This site on a thermonuclease family protein from Pseudomonadaceae poses a mixed chemical problem. Largely made of loops, it is rich in arginine and lysine, with aromatic and aliphatic side chains among them. A binder has to accommodate those positive charges while covering the nonpolar surface between them.

Target sequence: MTLAAVSTSSNPVSVRSALPKRSKTGCPMGISRLLEKALLVGVFFMPAIWVSGAQAFCPAPASLPVAQVQRVVDGDTLKLTDGRSVRMIGLNTPETGRKGRSAEPFAEAAKKRLQTLVNESGGKVRLRIGRQGKDHYGRTLANVYDRKGANLEAQLLSEGLGYLVAVAPNVRLVACQQGAERQARQARLGVWRNSPVQSSARLSKSGFAIVSGQVRRVQRNRGGMWIELQGSLVLRIAPAHLSAFDTATLQRLEGRQVEARGWVVDRSRRGGLKKGQSRWQLSLTHPAMLDLSRR

Starting minibinder, 77 residues: SFYYFDEDDEMLREIFELAVELRSLIAAGGGSADIRRIRRRLKQAIRDYENDDDNDYTLDDDDEDFLEDILEEAERR

In silico complex, binder last:
Amino acid sequence: MTLAAVSTSSNPVSVRSALPKRSKTGCPMGISRLLEKALLVGVFFMPAIWVSGAQAFCPAPASLPVAQVQRVVDGDTLKLTDGRSVRMIGLNTPETGRKGRSAEPFAEAAKKRLQTLVNESGGKVRLRIGRQGKDHYGRTLANVYDRKGANLEAQLLSEGLGYLVAVAPNVRLVACQQGAERQARQARLGVWRNSPVQSSARLSKSGFAIVSGQVRRVQRNRGGMWIELQGSLVLRIAPAHLSAFDTATLQRLEGRQVEARGWVVDRSRRGGLKKGQSRWQLSLTHPAMLDLSRR
Amino acid sequence: SFYYFDEDDEMLREIFELAVELRSLIAAGGGSADIRRIRRRLKQAIRDYENDDDNDYTLDDDDEDFLEDILEEAERR
Repeated sequence: MTLAAVSTSSNPVSVRSALPKRSKTGCPMGISRLLEKALLVGVFFMPAIWVSGAQAFCPAPASLPVAQVQRVVDGDTLKLTDGRSVRMIGLNTPETGRKGRSAEPFAEAAKKRLQTLVNESGGKVRLRIGRQGKDHYGRTLANVYDRKGANLEAQLLSEGLGYLVAVAPNVRLVACQQGAERQARQARLGVWRNSPVQSSARLSKSGFAIVSGQVRRVQRNRGGMWIELQGSLVLRIAPAHLSAFDTATLQRLEGRQVEARGWVVDRSRRGGLKKGQSRWQLSLTHPAMLDLSRR
Repeated sequence: SFYYFDEDDEMLREIFELAVELRSLIAAGGGSADIRRIRRRLKQAIRDYENDDDNDYTLDDDDEDFLEDILEEAERR
């Protein structure tokens, strides 16, 4: 029901007030039973700090413009009453179904959760426009906060309702948003419940993916740095983005297992590949999209 | 929701600039002649891109859906 589908470019962009809402919900008579069950759960789960996860990860600047939300389009896109479509920076949620494609797991959960967060914010959000203010679809690129200063991208990431993405130049919150995602991944929440990581040798479609594979060759030419993985996937870093990477480390990747994320394109769609060319390409503009800590 | 593409690809840049211009014109209630003119330019830019043997094809399903939706809306007004 939305313009969920997109290719990539472009752009290129105290907090203790968030206490647990209802550790003591209900009338006085029901509380003792809830407390008894909460004590069993509380032995294994303690902290009120989980109630404010997004504020803990990515606190808002002191003052940001307010906008009224007209519609939640999907888990990472809002329509404002002033006519702007806002694509939330740093977050990619699973795609809703469209044009014969089924919804991905957690797509509706992400959309529903964003709707709840917007409703709890009185239908209004605070926007921090990205360094690149619009993408190639003309959507406004912004980090989005609720009325209490919680970053909504980080909130969804911390709940496992989307993936961290880092697309230059809109990388202001990458470090804290990575922290939010890492928490969800470690807890196996949402999309992390069943590993989303695919093998580079078994890629079968275009679109956003998290892919693991062994590096079989690294090359540099006028088109940038090209990191070929087992199977038919090449990671590309265009020359304009190489300064964000540790190129000495990249040149030593041959034989190593890496994990990359991003939007995979099918280079064979126009009638076949040039000789020696990988079928699948994934472009990187920021090192957060490439995890070298795997073995 | 793919929101990055190769900024150095002049043909892709022209395609998406025309598509955004067309959508803005429709939203502003632009005249039918102006809408048809930009729609034809967009269709031509897409065909030129698809027929260029020297480019790497980098449009994905989301890009194609966006372009189709704009063109369909322009036909309806």

All structures and outcomes here came from computation, and no affinity was measured. Each step applied one or more swaps to the binder and was compared with the parent sequence, the best design up to then.

## Step 1: Tyr3Arg, Asp63Leu and Asp65Glu

Together, Tyr3Arg, Asp63Leu and Asp65Glu were predicted to be harmful, and the variant could not be placed reliably. Tyr3 had rested against the target's Arg87 and Val167, Asp63 had hydrogen-bonded to its His136 and Tyr137, and Asp65 had paired with its Lys99 and Arg101. Charge repulsion at position 3 or lost hydrogen bonds at 63 may have contributed, but neither was isolated.

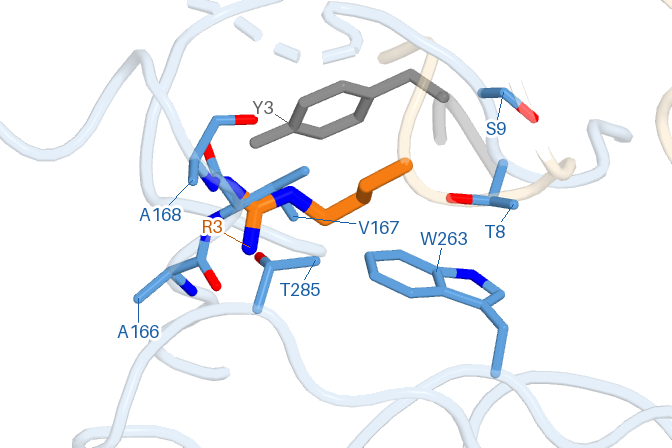
Tyr3Arg, overlaid on the earlier pose near the target's Val167, Trp263 and Thr285, with the old side chain gray, the new one orange and target residues blue. Dashes in these pictures mark polar contacts in a single prediction; the discussion ignores those that don't recur across predictions.

## Step 2: Phe16Met

Phe16Met sharply reduced predicted binding and left the pose uncertain. In the binder's first helix, Phe16 had lain against the target's His136 and Tyr137. Flexible methionine probably made a poor substitute for a flat ring there.

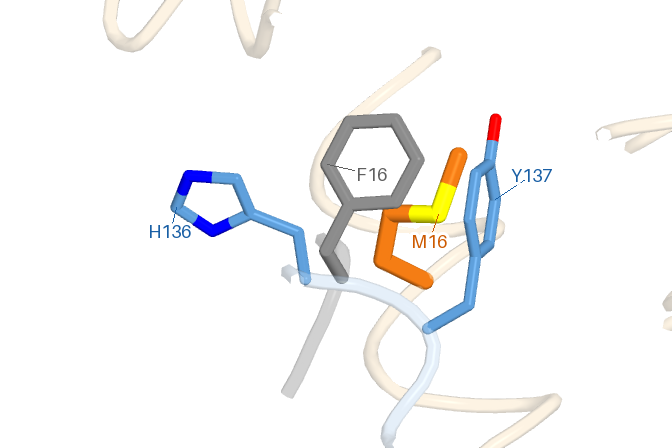
Phe16Met beside the target's His136 and Tyr137.

## Step 3: Thr58Phe

Thr58Phe was predicted to be harmless. This loop threonine had only grazed the target's Val265, whereas phenylalanine packed against Val265 and Gln281. The binder's Asp65 also gained a salt bridge to the target's Arg98. The added contacts brought no clear benefit, and the parent sequence stayed.

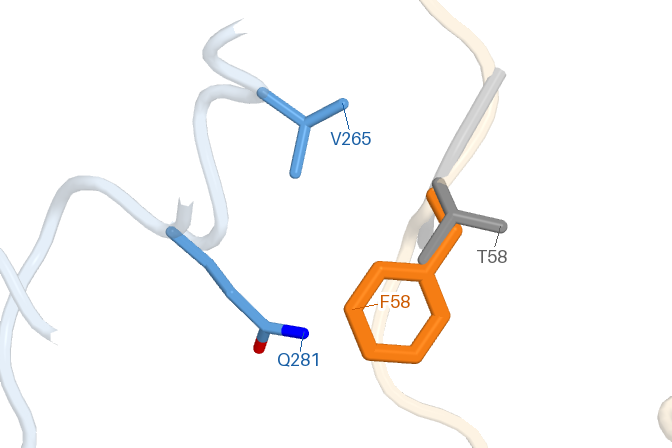
Thr58Phe with the target's Val265 and Gln281.

## Step 4: Phe66Ser

With Phe66Ser, predicted binding was greatly reduced, and no dependable pose emerged. Phe66, in the third helix, had leaned on the target's Tyr137. Small, polar serine presumably could not cover that ring.

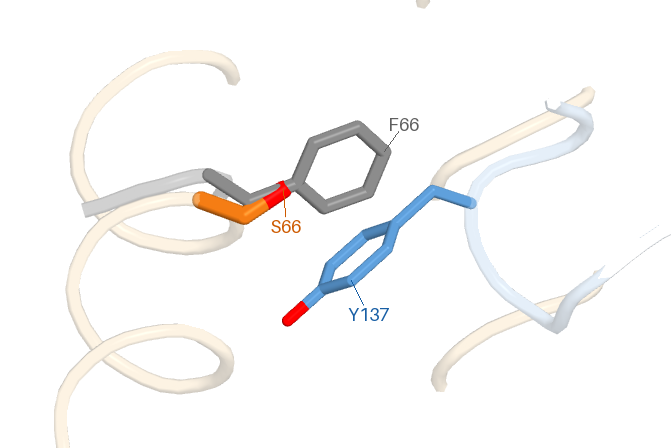
Phe66Ser next to the target's Tyr137.

## Step 5: Phe16Leu

Phe16Leu was predicted to be very harmful, leaving the binder's placement unresolved. Like methionine, leucine kept the position hydrophobic, which suggested that packing against the target's His136 and Tyr137 depended on phenylalanine's size or aromatic shape.

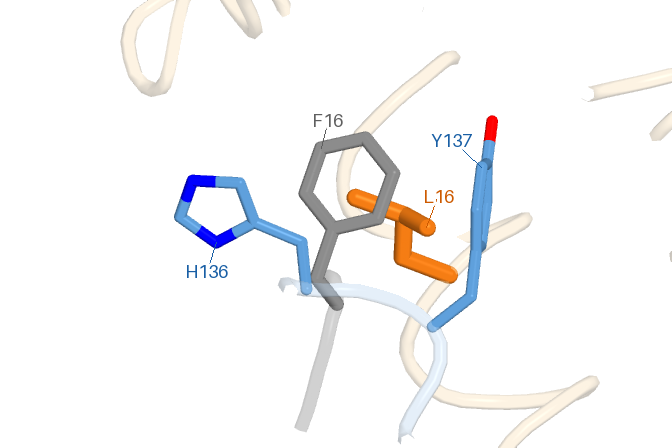
Phe16Leu alongside the target's His136 and Tyr137.

## Step 6: Phe2Tyr

Phe2Tyr improved predicted binding and entered the parent sequence. Phe2, in the N-terminal loop, had made a backbone hydrogen bond to the target's Tyr137; tyrosine instead packed on its Trp263. That aromatic pairing may explain the gain. The salt bridge from binder Asp65 to target Arg98 also appeared, though it had brought no evident advantage in step 3.

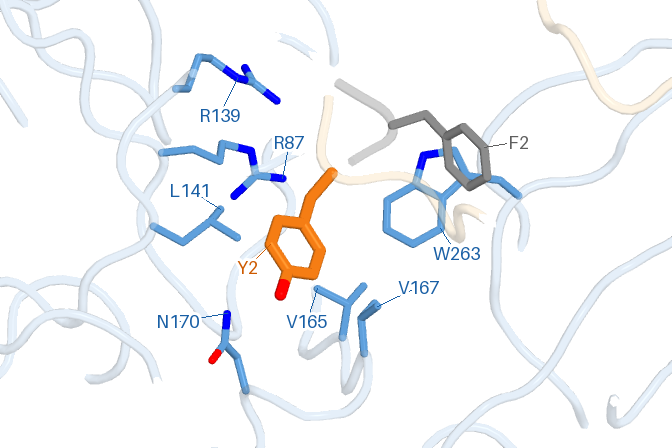
Phe2Tyr among the target's Arg87, Arg139, Leu141 and Trp263.

## Step 7: Tyr2Arg, Phe16Leu and Asp65Glu

Combining Tyr2Arg, Phe16Leu and Asp65Glu reduced predicted binding severely, with no trustworthy pose. The swaps removed the rings lying on the target's Trp263, His136 and Tyr137, and lengthened an acid paired with its Arg98, Lys99 and Arg101. Phe16Leu had been very damaging alone, so little could be learned about the other two.

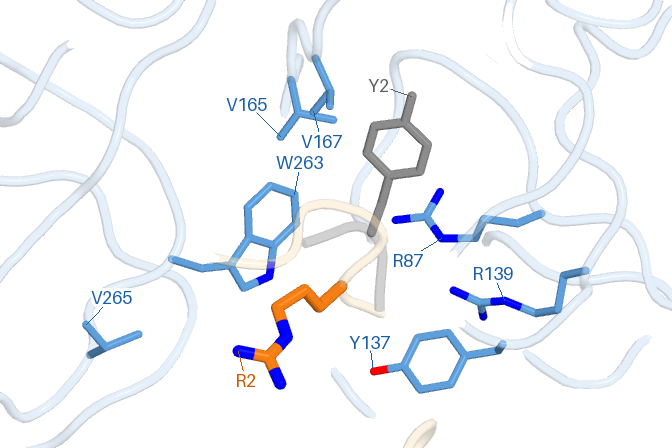
Tyr2Arg near the target's Arg87, Arg139 and Trp263.

## Step 8: Asp61Glu

Asp61Glu left predicted binding essentially unchanged and was not kept. Asp61, in the third helix, had formed a salt bridge with the target's Arg269, while glutamate only brushed Arg269 and Arg101. That particular bridge seemed dispensable.

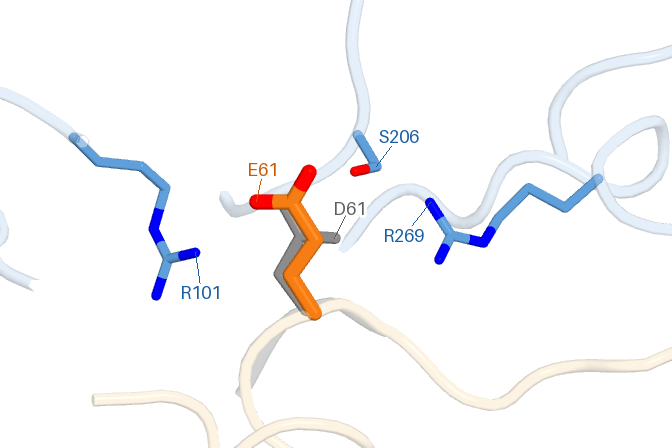
Asp61Glu with the target's Arg101, Ser206 and Arg269.

## Step 9: Tyr4Gly, Tyr49Phe and Thr58Tyr

Tyr4Gly, Tyr49Phe and Thr58Tyr were jointly predicted to be helpful, and all were carried forward. Gly4 gave up tyrosine's packing on the target's Ser283 and Thr285. In the second helix, Phe49 settled against the target's Arg270, which Tyr49 had hardly reached. Tyr58 replaced threonine's glancing contacts with packing on the target's Val265, Arg267, Arg270 and Gln281. Rings can lie favorably along arginine side chains, a plausible reason for the gain, but no single swap could be credited.

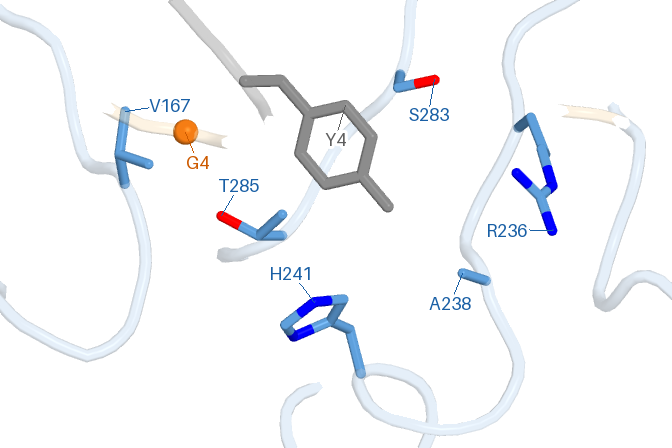
Tyr4Gly near the target's Val167, Ser283 and Thr285.

## Step 10: Asp63Glu

Predicted binding was much reduced by Asp63Glu. Glutamate kept the hydrogen bond to the target's His136 and the backbone bond to its Tyr137, but lost the side-chain bond to Tyr137. Farther off, the binder's Phe49 and Asp52 lost contacts with the target's Arg270. One extra methylene apparently disturbed a closely spaced fit.

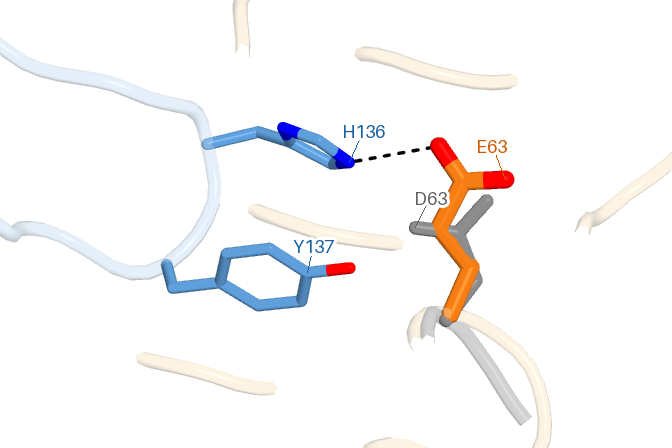
Asp63Glu against the target's His136 and Tyr137.

## Step 11: Tyr2His

The Tyr2His swap was predicted to be harmless, with no clear gain, so tyrosine stayed. By then Tyr2 packed on the target's Arg87, Arg139, Leu141 and Trp263. Histidine retained the Trp263 packing and a backbone bond to Arg139. New backbone bonds from binder Ser1 to the target's Arg87, Asn92 and Glu95 perhaps offset the smaller ring.

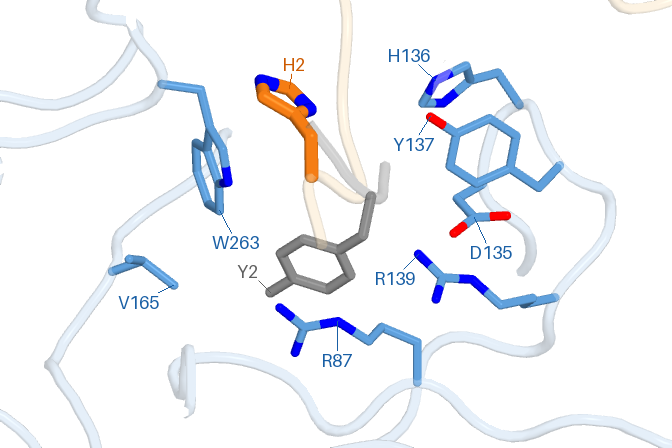
Tyr2His amid the target's Arg87, Arg139 and Trp263.

## Step 12: Leu59Tyr

Leu59Tyr reduced predicted binding. Both side chains at this loop position merely skimmed the target's Val265, so local contacts did not explain the result. Elsewhere, the binder's Ser1 lost contacts with the target's Tyr137 and Trp263, and Tyr2 left its Arg87, suggesting an indirect effect.

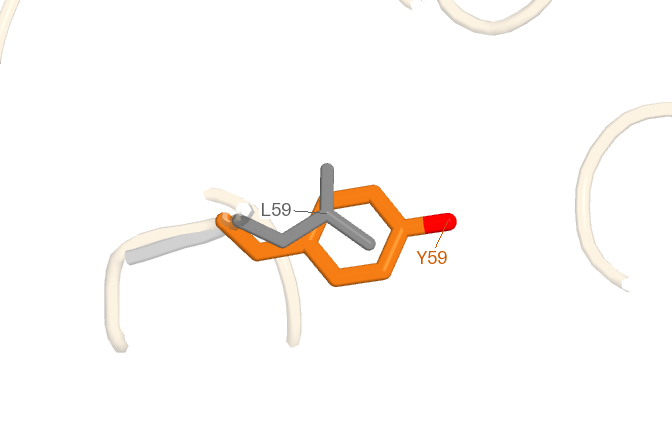
Leu59Tyr, with no target residue near enough to be drawn.

## Step 13: Val20Trp

Val20Trp was predicted to be highly harmful. Val20, in the first helix, had packed on the target's Tyr137. Tryptophan contacted Tyr137 and Gly138 and hydrogen-bonded to the backbone of His136, but the binder sat in a different pose. The indole was probably too bulky for the original arrangement.

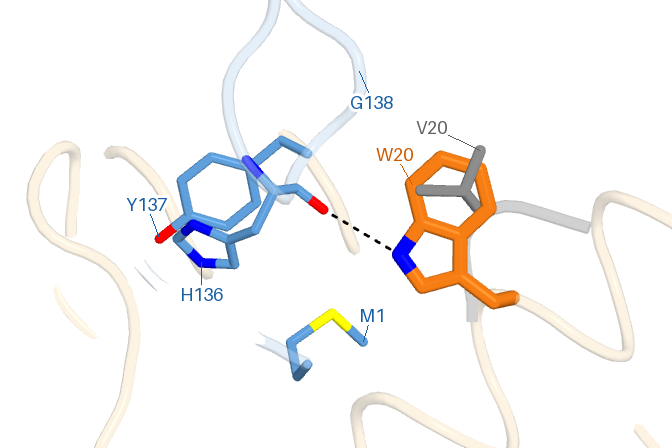
Val20Trp by the target's His136, Tyr137 and Gly138.

## Step 14: Phe49His, Asp61Trp and Asp63Tyr

Under Phe49His, Asp61Trp and Asp63Tyr, predicted binding was heavily reduced and the pose became unreliable. Phe49 had packed on the target's Arg270, Asp61 had engaged its Ser206 and Arg269, and Asp63 had bonded to its His136 and Tyr137. Position 63 was a suspect after step 10, although this combination could not separate the causes.

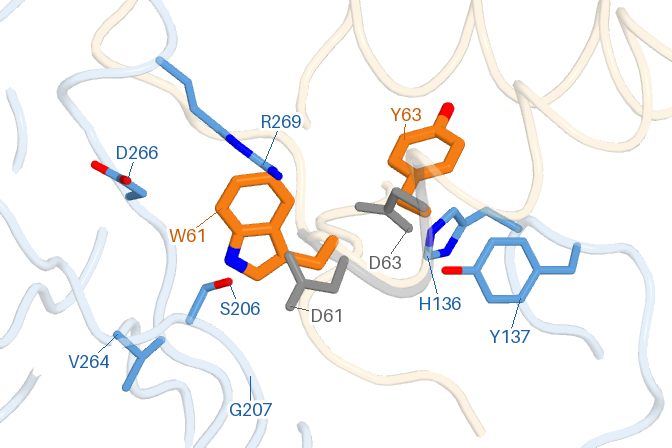
Asp61Trp and Asp63Tyr, superimposed on the earlier pose near the target's His136, Tyr137, Ser206 and Arg269.

## Step 15: Asp62Pro

Asp62Pro was predicted to be harmful. Asp62 had sat close to the like-charged Glu95 of the target, while proline made only faint contact with its Tyr137, and binder Ser1 lost its backbone bond to that tyrosine. Proline's constraint on the third helix may have outweighed any relief from repulsion.

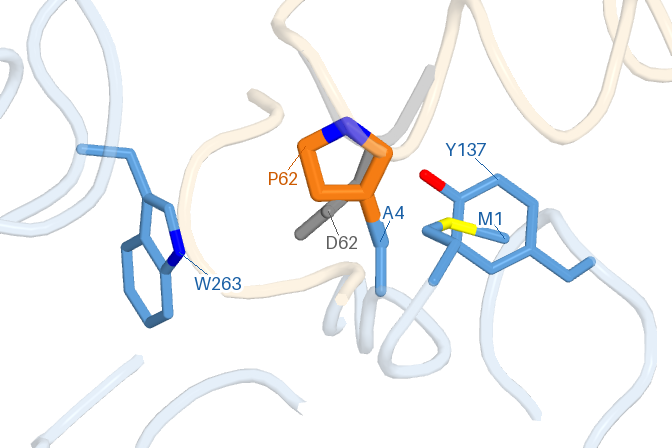
Asp62Pro near the target's Tyr137 and Trp263.

## Step 16: Asp60His

Predicted binding was improved by Asp60His, which was kept. The loop aspartate had scarcely met the target's Tyr137, Trp263 and Val265, whereas histidine packed on the latter two. A ring likely suited this nonpolar patch better than a carboxylate. Binder Ser1 also exchanged its contacts with the target's Tyr137 and Trp263 for hydrogen bonds to its Asp76 and Arg87.

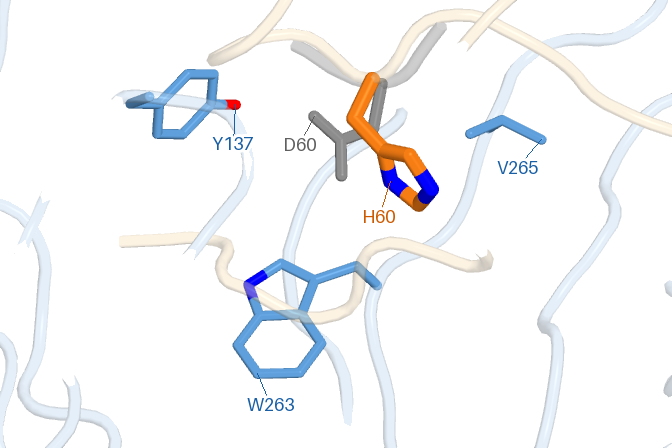
Asp60His with the target's Tyr137, Trp263 and Val265.

## The resulting design

The best design overall carried Phe2Tyr, Tyr4Gly, Tyr49Phe, Thr58Tyr and Asp60His. Its predicted binding was greatly improved over the start, with a confidently modelled interface.

Final sequence: SYYGFDEDDEMLREIFELAVELRSLIAAGGGSADIRRIRRRLKQAIRDFENDDDNDYYLHDDDEDFLEDILEEAERR

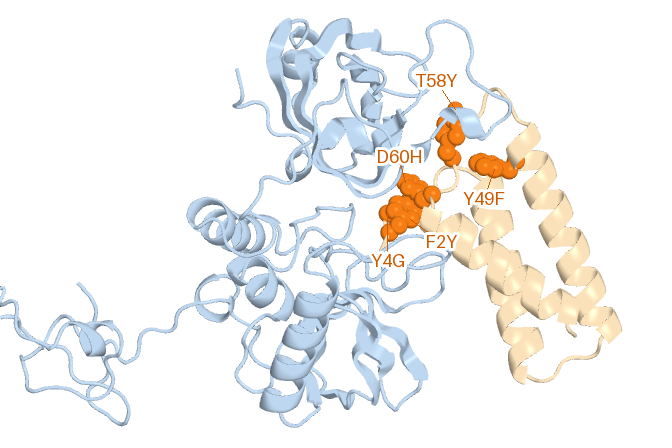
The final complex, with the target pale blue, the binder pale orange and side chains that differ from the start as orange spheres.

## What this target wants

The predictions favored a close fit around the target's His136 and Tyr137, supplied by binder Phe16, Phe66, a compact Val20 and a short, hydrogen-bonding Asp63. They also favored rings against the target's Trp263 and Val265: tyrosine or histidine at binder position 2, and histidine at 60. Binder Tyr3 covered the target's Arg87 and Val167, and Tyr58 lay along its Arg267 and Arg270, though neither residue was tested alone. Acids at binder positions 64, 65, 68 and 69 met the target's Arg269, Arg98, Lys99 and Arg101 in the model, but their individual worth remained unknown.

In the binder, the predictions disfavored methionine or leucine at 16, serine at 66, tryptophan at 20, tyrosine at 59, proline at 62 and even the modest lengthening of Asp63 to glutamate.